The target was the HTH asnC-type domain-containing protein from Flavobacteriales.

Target sequence: MSAPKKHRKLDEVDVAILEALQEDASMTNQAIGERVGLTPGPTHSRIKRLKEEGIVRGVHANLDWHKLGYEFFATVDVKVEQAYAEQTQAGLAQIPNVWNLSRIKHPANANEVLFRFWCVSDSRQTFLTIAETLMSSFEGFTDVQIQEVELIERQSEIVNVGRVVLGASEVPVWSPSSGSD

Starting minibinder sequence: SEKLNKDFVKKFVAKVEEIIAKIKDEKDKKKVKNALEWAKKHIKEQAKKGPLPFFLAIAAGAIVINTALSQAGNQEGIRQNIKMYREFREARKQ

Predicted complex (target, then binder):
């Protein structure tokens, strides 16, 4: 395993701050600092840097779409010829109730681009019929697949940041306060 | 063709205006009317960029309008709107 020269200058305190923000992004700098063992000033400075570096990209409400009357959930895959990729990306981004739009490299066919996104709607029949009909009418689309989502097991993007970023599987091997200094 | 596409947009707008006229609740009527105006503007703007943006704009407008119709409880309006898009696809096949 080569030495990591490209890690993002994140230390374990930075990771703890990121974990706190994932759990409750409304926490004050003071509350976060108390959790991670810092006073408010250093806490503020670290959060500011994480935001300036783009590691913390934003904060958004997590909505219960079912309570808003939107019970239809689907993933949609759209394959287009490479020549149409930019127009397709721009157009898909403007469809209402679409999120998590991704442009995916096709592993076996470099002449095609795959777009994948989530959609939510209050009417399955309306969405599926209109989307399938119109997307299938443009010959530059090589495939359109719509998969209705039966169950969303996890609606949160919360990830175990320590395990993913630091590589720890069970217990951190480094701690400034633990015994073998 | 461009002629078929322009004819569809005219028919689409006329049909939605017909549906709007039959809506009794003024708040519901306004929601569908606002959705139609957004769709008209969006379709016009995207049509200038080529055929793919046009088709995607038609899809976006359809979804916005049928969402407003669904919120208004107008299931017949939704069915009529869906029928137009099916007819459009069939006309393009010929």
């Amino acid at each position: 395993m080569s030495a990591p020269k490209k890690h993002r200058k994140l230390d374990e305190v930075d990771v703890a701050i990121l974990e706190a923000l994932q759990e409750d992004a409304s926490m004050t700098n003071q509350a976060i600092g108390e959790r991670v063992g810092l006073t408010p000033g250093p806490t503020h400075s670290r959060i500011k840097r994480l935001k300036e570096e783009g590691i913390v990209r934003g904060v958004h409400a997590n909505l219960d779409w079912h309570k808003l009357g939107y019970e239809f959930f689907a993933t949609v895959d759209v394959k287009v010829e490479q020549a149409y990729a930019e127009q397709t990306q721009a157009g898909l981004a403007q469809i209402p109730n679409v999120w998590n739009l991704s442009r995916i490299k096709h592993p076996a066919n470099a002449n095609e681009v795959l777009f994948r996104f989530w959609c939510v709607s209050d009417s399955r029949q309306t969405f599926l019929t209109i989307a399938e009909t119109l997307m299938s009418s443009f010959e530059g689309f090589t495939d359109v697949q719509i998969q209705e989502v039966e169950l969303i097991e996890r609606q949160s993007e919360i990830v175990n940041v320590g395990r993913v970023v630091l590589g720890a599987s069970e217990v951190p091997v480094w701690s400034p306060s633990s015994g073998s200094d | 063709s461009e002629k078929l596409n322009k004819d569809f947009v005219k028919k689409f707008v006329a049909k939605v205006e017909e549906i709007i006229a039959k809506i009794k609740d003024e708040k519901d009527k306004k929601k569908v009317k606002n959705a139609l105006e957004w769709a008209k503007k969006h379709i016009k703007e995207q049509a200038k960029k080529g055929p793919l943006p046009f088709f995607l704009a038609i899809a976006a407008g359809a979804i916005v309008i049928n969402t407003a119709l669904s919120q208004a409880g107008n299931q017949e309006g939704i069915r009529q709107n869906i029928k137009m898009y099916r007819e459009f696809r069939e006309a393009r096949k010929q």

All structures and changes in binding described here were predicted by computation, and none was observed in an experiment.

The first variant carried Asn66→Ile, in helix 3 of the binder. The starting design could not be placed reliably on the target, so Asn66 had no assignable partners. Predicted binding was unchanged. Exchanging the polar amide for a branched hydrocarbon left the placement uncertain, and the starting design remained the current lead.

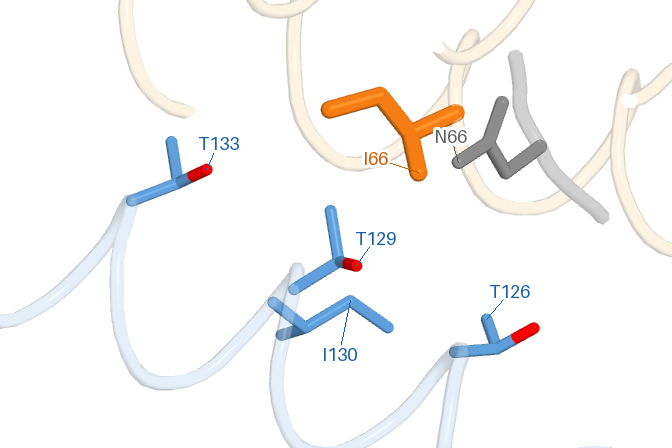
Asn66→Ile with target Thr126, Thr129, Ile130 and Thr133, in the colours used for all close-ups: old side chain gray, new one orange, target residues blue. Throughout, dashed lines are the polar contacts of just the one model drawn; some don't hold up in repeat predictions, and the text doesn't count them.

Ala59→Leu enlarged another helix 3 side chain whose contacts were likewise unknown. This variant scored level with the starting design and was set aside. Leucine offered more nonpolar surface than alanine, but still no dependable arrangement of the two proteins emerged.

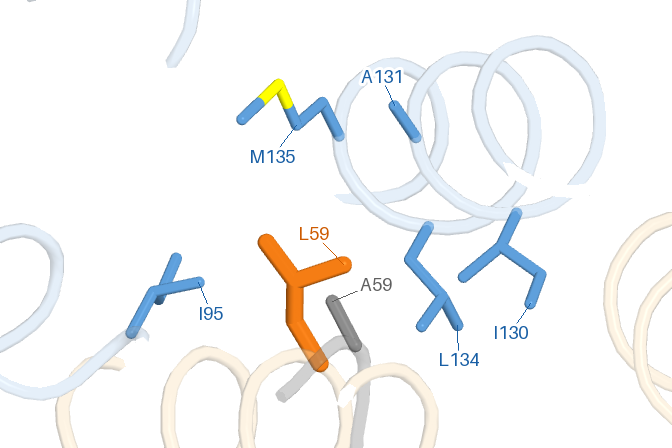
Ala59→Leu, shown with target Ile95, Ile130, Ala131, Leu134 and Met135.

Ile63→Trp put a large aromatic group on the same helix, again at a position without established partners. Predicted binding was reduced, and Ile63 stayed. The indole ring may have been too bulky, although without a trustworthy complex there were no contacts to support that idea.

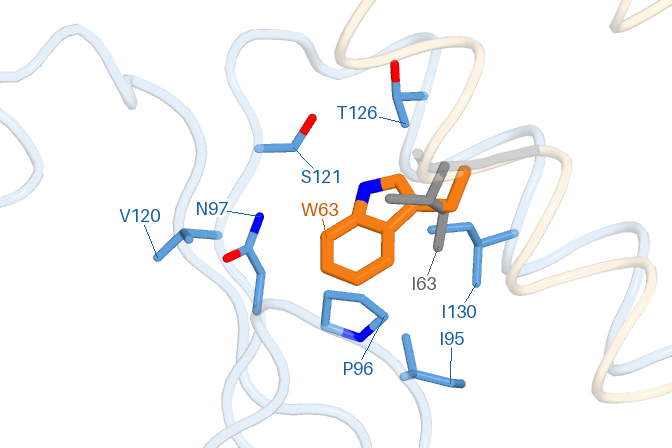
Ile63→Trp among target residues including Ile95, Pro96, Thr126 and Ile130.

Ala59→Val revisited the alanine, whose partners were still undefined, with a shorter branched side chain. The variant scored above the starting design and became the current lead. The binder now took up a well-defined position, with Val59 resting against target Ser137 and Phe138. Since leucine had not helped, hydrophobicity alone was an unlikely explanation. Valine branches close to the backbone, and it may have filled a shallow space that suited neither the small alanine nor the longer leucine.

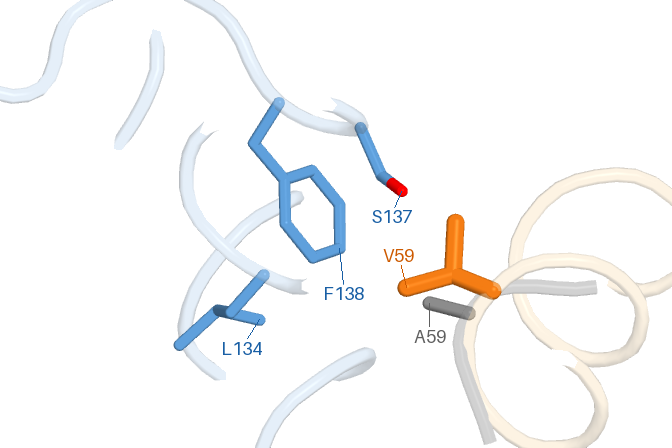
Ala59→Val with target Leu134, Ser137 and Phe138, the previous binder superimposed on the new complex.

Ile63→Val trimmed a binder side chain that, in the current lead, lay against target Ile95, Ile130, Thr133 and Leu134. The substitution made no real difference to predicted binding, so isoleucine was retained. Valine lost Thr133 but still reached Ile95, Ile130 and Leu134, suggesting that these hydrophobic partners were the more important ones.

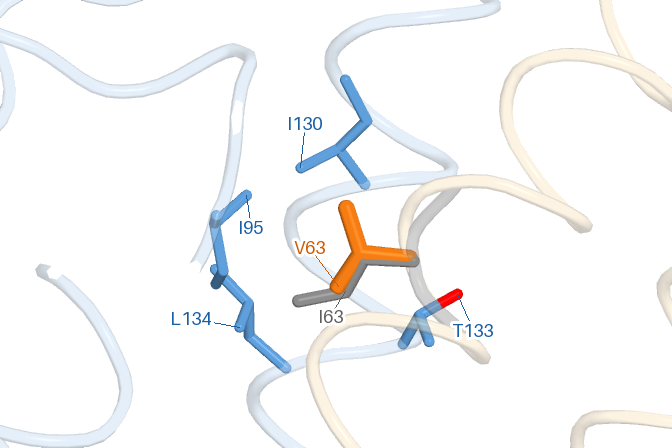
Ile63→Val beside target Ile95, Ile130, Thr133 and Leu134.

Asn66→Gln lengthened a binder residue that had been hydrogen bonded to target Thr133. The variant scored about the same as the current lead and was not kept. Gln66 gave up the hydrogen bond and leaned on target Thr126 and Ile130 instead. Either the new packing made up for the lost bond, or neither contributed much.

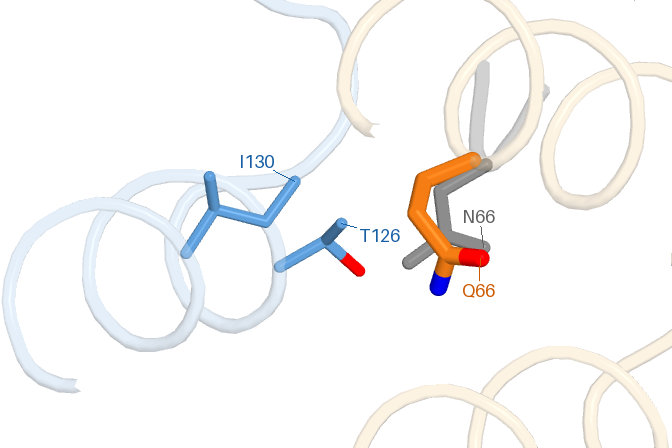
Asn66→Gln with target Thr126 and Ile130, the previous binder overlaid on the new complex.

In binder helix 4, Arg89→Ser replaced a long, charged residue that had donated a hydrogen bond to the backbone of target Met135 and touched Ser136 and Glu139. Predicted binding held steady, and the current lead kept its arginine. Ser89 contacted target Thr133 and hydrogen bonded to its backbone, while binder Arg86 also came against Thr133. Helix 4 appeared to have found another, comparable way to lie on the target.

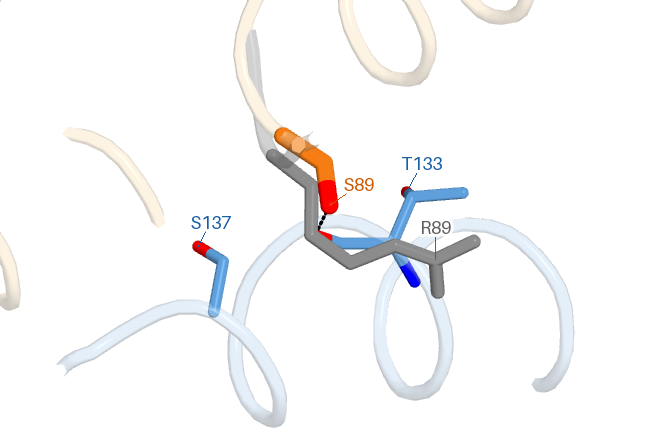
Arg89→Ser with target Thr133 and Ser137, the previous binder aligned to the new complex.

Ala62→Tyr introduced an aromatic ring into binder helix 3, where the alanine had only grazed target Thr133. This variant scored far below the current lead and was discarded. The binder could no longer be positioned with any certainty. A plausible reading was that the helix ran too close to the target here to accommodate tyrosine: a light contact need not mean that there is room to spare.

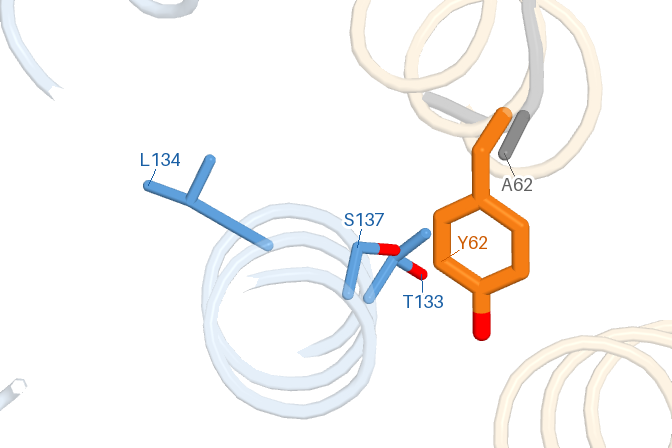
Ala62→Tyr with target Thr133, Leu134 and Ser137, the variant superimposed on the earlier complex.

Tyr85→Leu removed an aromatic ring from binder helix 4, where it had made only glancing contact with target Ser136 and Ser137. Predicted binding was greatly improved, and the variant, which also carried Val59, became the current lead. Leu85 lightly touched target Thr133, Ser136 and Ser137. Elsewhere, binder Arg89 gained contact with target Phe138, while binder Trp38 parted from target Pro96. The smaller side chain may have let helix 4 settle more comfortably, but these modest changes did not explain the size of the gain.

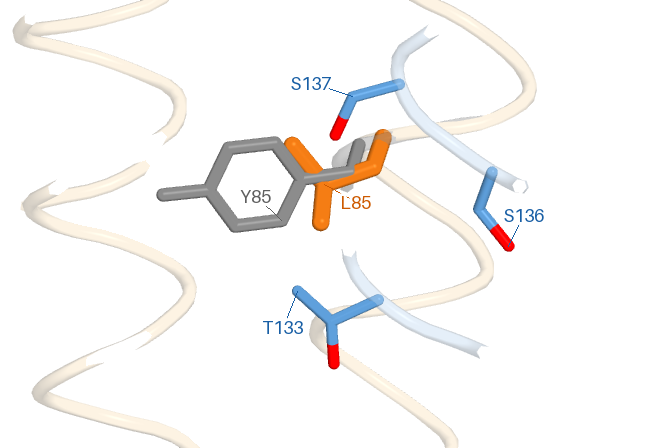
Tyr85→Leu next to target Thr133, Ser136 and Ser137.

Ile23→Met altered a binder loop residue that had no persistent contact with the target. The variant scored on a par with the current lead and was not carried forward. Methionine found no lasting partner either. The contact between binder Arg89 and target Phe138 disappeared without evident cost, which argued against it as the main source of the preceding gain.

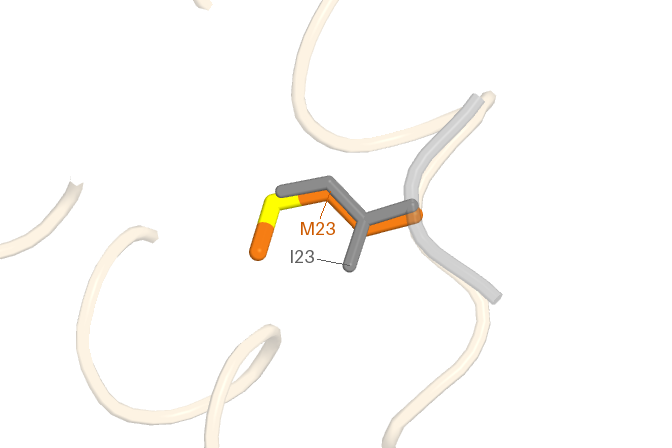
Ile23→Met, with no target residue near enough to be drawn.

Leu56→Gly deleted a side chain in binder helix 3 that had been packed against target Ala90 and Phe138. Predicted binding improved, and Gly56 joined Val59 and Leu85 in the current lead. Glycine itself only brushed target Ala90, Gly91 and Gln94, but contacts appeared elsewhere: binder Gln46 met target Gln94, binder Leu52 met target Gln87, and binder Trp38 returned to target Pro96. Leucine had perhaps acted as a spacer that held the surfaces apart. Glycine usually costs a helix some stability, but a closer overall fit can outweigh that penalty.

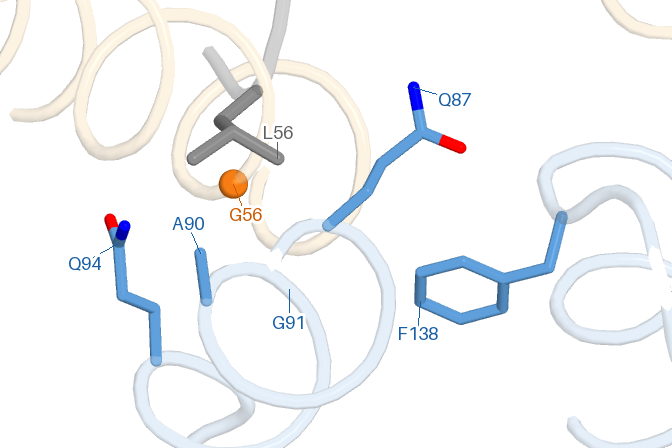
Leu56→Gly with target Gln87, Ala90, Gly91, Gln94 and Phe138.

Near the end of binder helix 4, Lys93→Ala removed a positive side chain that had lain against target Glu139. There was no appreciable change in predicted binding, and lysine was retained. Alanine scarcely reached the glutamate, so the original contact probably added little.

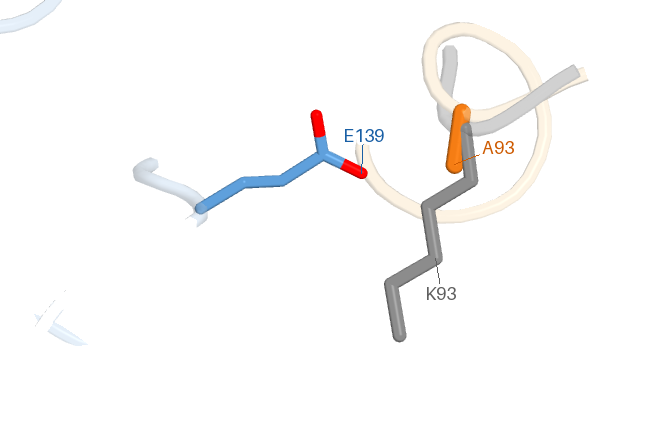
Lys93→Ala and target Glu139.

Arg86→Lys preserved the charge of a binder residue that had formed a salt bridge with target Glu132 and had both hydrogen bonded to and packed against Ser136. The variant scored alongside the current lead without displacing it. Lys86 kept only the packing with Ser136, while a salt bridge appeared between binder Arg92 and target Glu139. That pair may have compensated, or the lost interactions may have been worth little, as is common where water competes for polar groups.

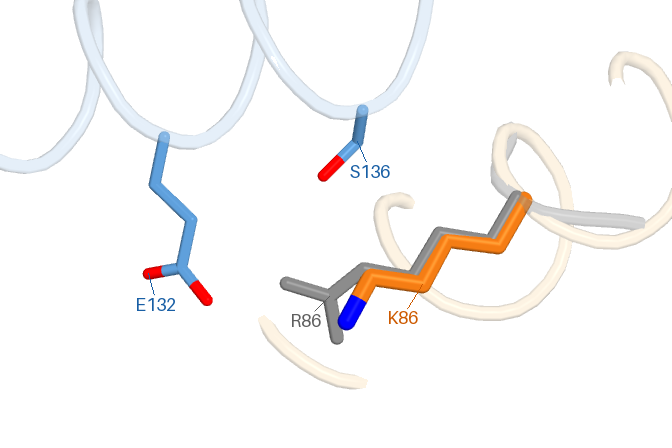
Arg86→Lys beside target Glu132 and Ser136.

Lys93→Arg made the opposite exchange at the binder position that rested on target Glu139. Predicted binding was essentially the same, and the substitution was not adopted. Arg93 maintained the contact and added a salt bridge to Glu139. With alanine, lysine and arginine all performing alike, this position seemed to have little influence.

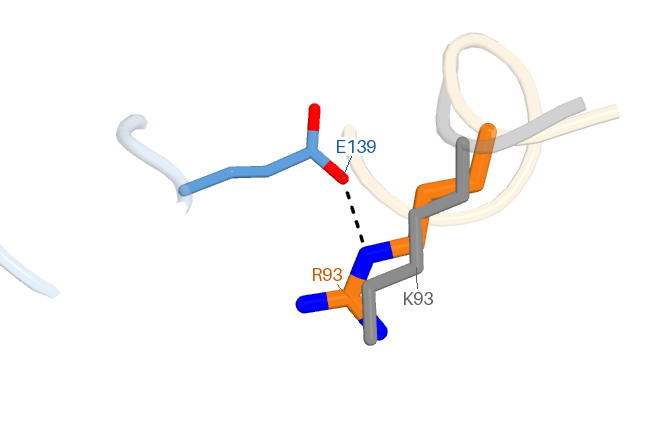
Lys93→Arg and target Glu139.

Arg89→Lys changed a binder residue that by now hydrogen bonded to the backbones of target Met135 and Phe138 and lay against Ser136, Phe138 and Glu139. The variant scored neither clearly above nor below the current lead, so Arg89 stayed. Lysine preserved these interactions apart from the one with Ser136, and binder Arg92 again paired with target Glu139. An amine could apparently stand in for the guanidinium group, though the earlier serine variant suggested that a positive charge was not essential here.

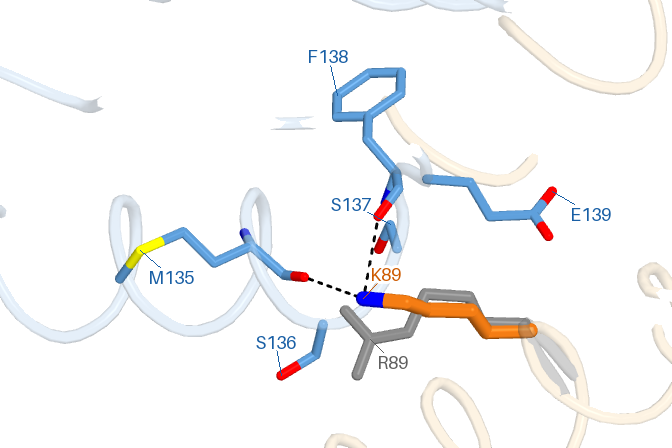
Arg89→Lys with the target stretch from Met135 to Glu139.

Ala60→Val added bulk to binder helix 3 where alanine had sat against target Gln94 and Ile95. Predicted binding was reduced, and the substitution was rejected. Valine touched the same residues, and the salt bridge between binder Arg92 and target Glu139 appeared once more, so no lost contact accounted for the decline. Alanine may already have filled the available space, leaving valine to crowd the interface or strain the helix. The same substitution had helped at neighbouring position 59, which faced different target residues.

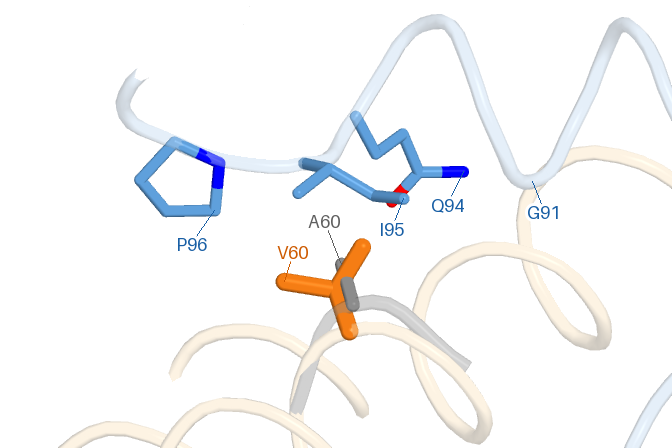
Ala60→Val with target Gly91, Gln94, Ile95 and Pro96.

The best design overall combined Leu56→Gly, Ala59→Val and Tyr85→Leu. Its interface was modelled with confidence, and its predicted binding was greatly improved over that of the starting design.

Final minibinder sequence: SEKLNKDFVKKFVAKVEEIIAKIKDEKDKKKVKNALEWAKKHIKEQAKKGPLPFFGAIVAGAIVINTALSQAGNQEGIRQNIKMLREFREARKQ

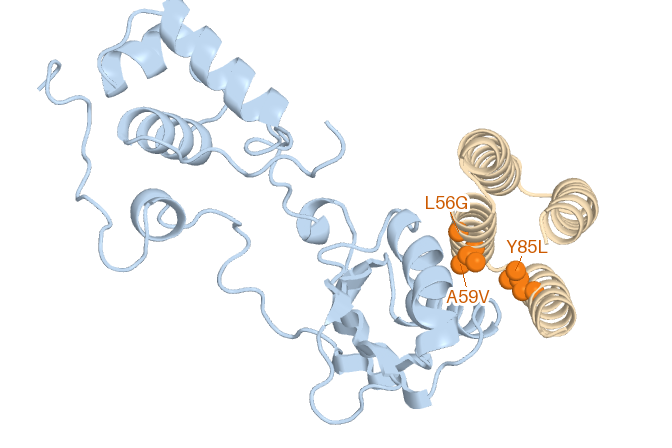
The whole final complex, with the target pale blue, the binder pale orange and the side chains that differ from the start as orange spheres.

Taken together, the predictions favored a binder whose helix 3 presented compact, nonpolar side chains to the target's hydrophobic patch. Binder position 59 did best with valine, against target Ser137 and Phe138, while position 63 accepted isoleucine or valine against target Ile95, Ile130 and Leu134. Around these, small residues were preferred: glycine at 56 and alanine at 60 and 62. In the final model, target Gln94 was hydrogen bonded to binder His42 and to the backbones of binder Pro53 and Ala57, and target Pro96 was covered by binder Trp38 and Val64, although none of those positions was varied.

Along binder helix 4, the predictions strongly favored leucine over tyrosine at 85. The basic residues at 86, 89 and 93 faced the target stretch from Glu132 to Glu139 but tolerated each substitution tried, and an added salt bridge brought no predicted benefit. What the predictions advised against was excess bulk on the contact face: above all tyrosine at binder position 62 or 85, and also leucine at 56, valine at 60 and, at least in the starting design, tryptophan at 63.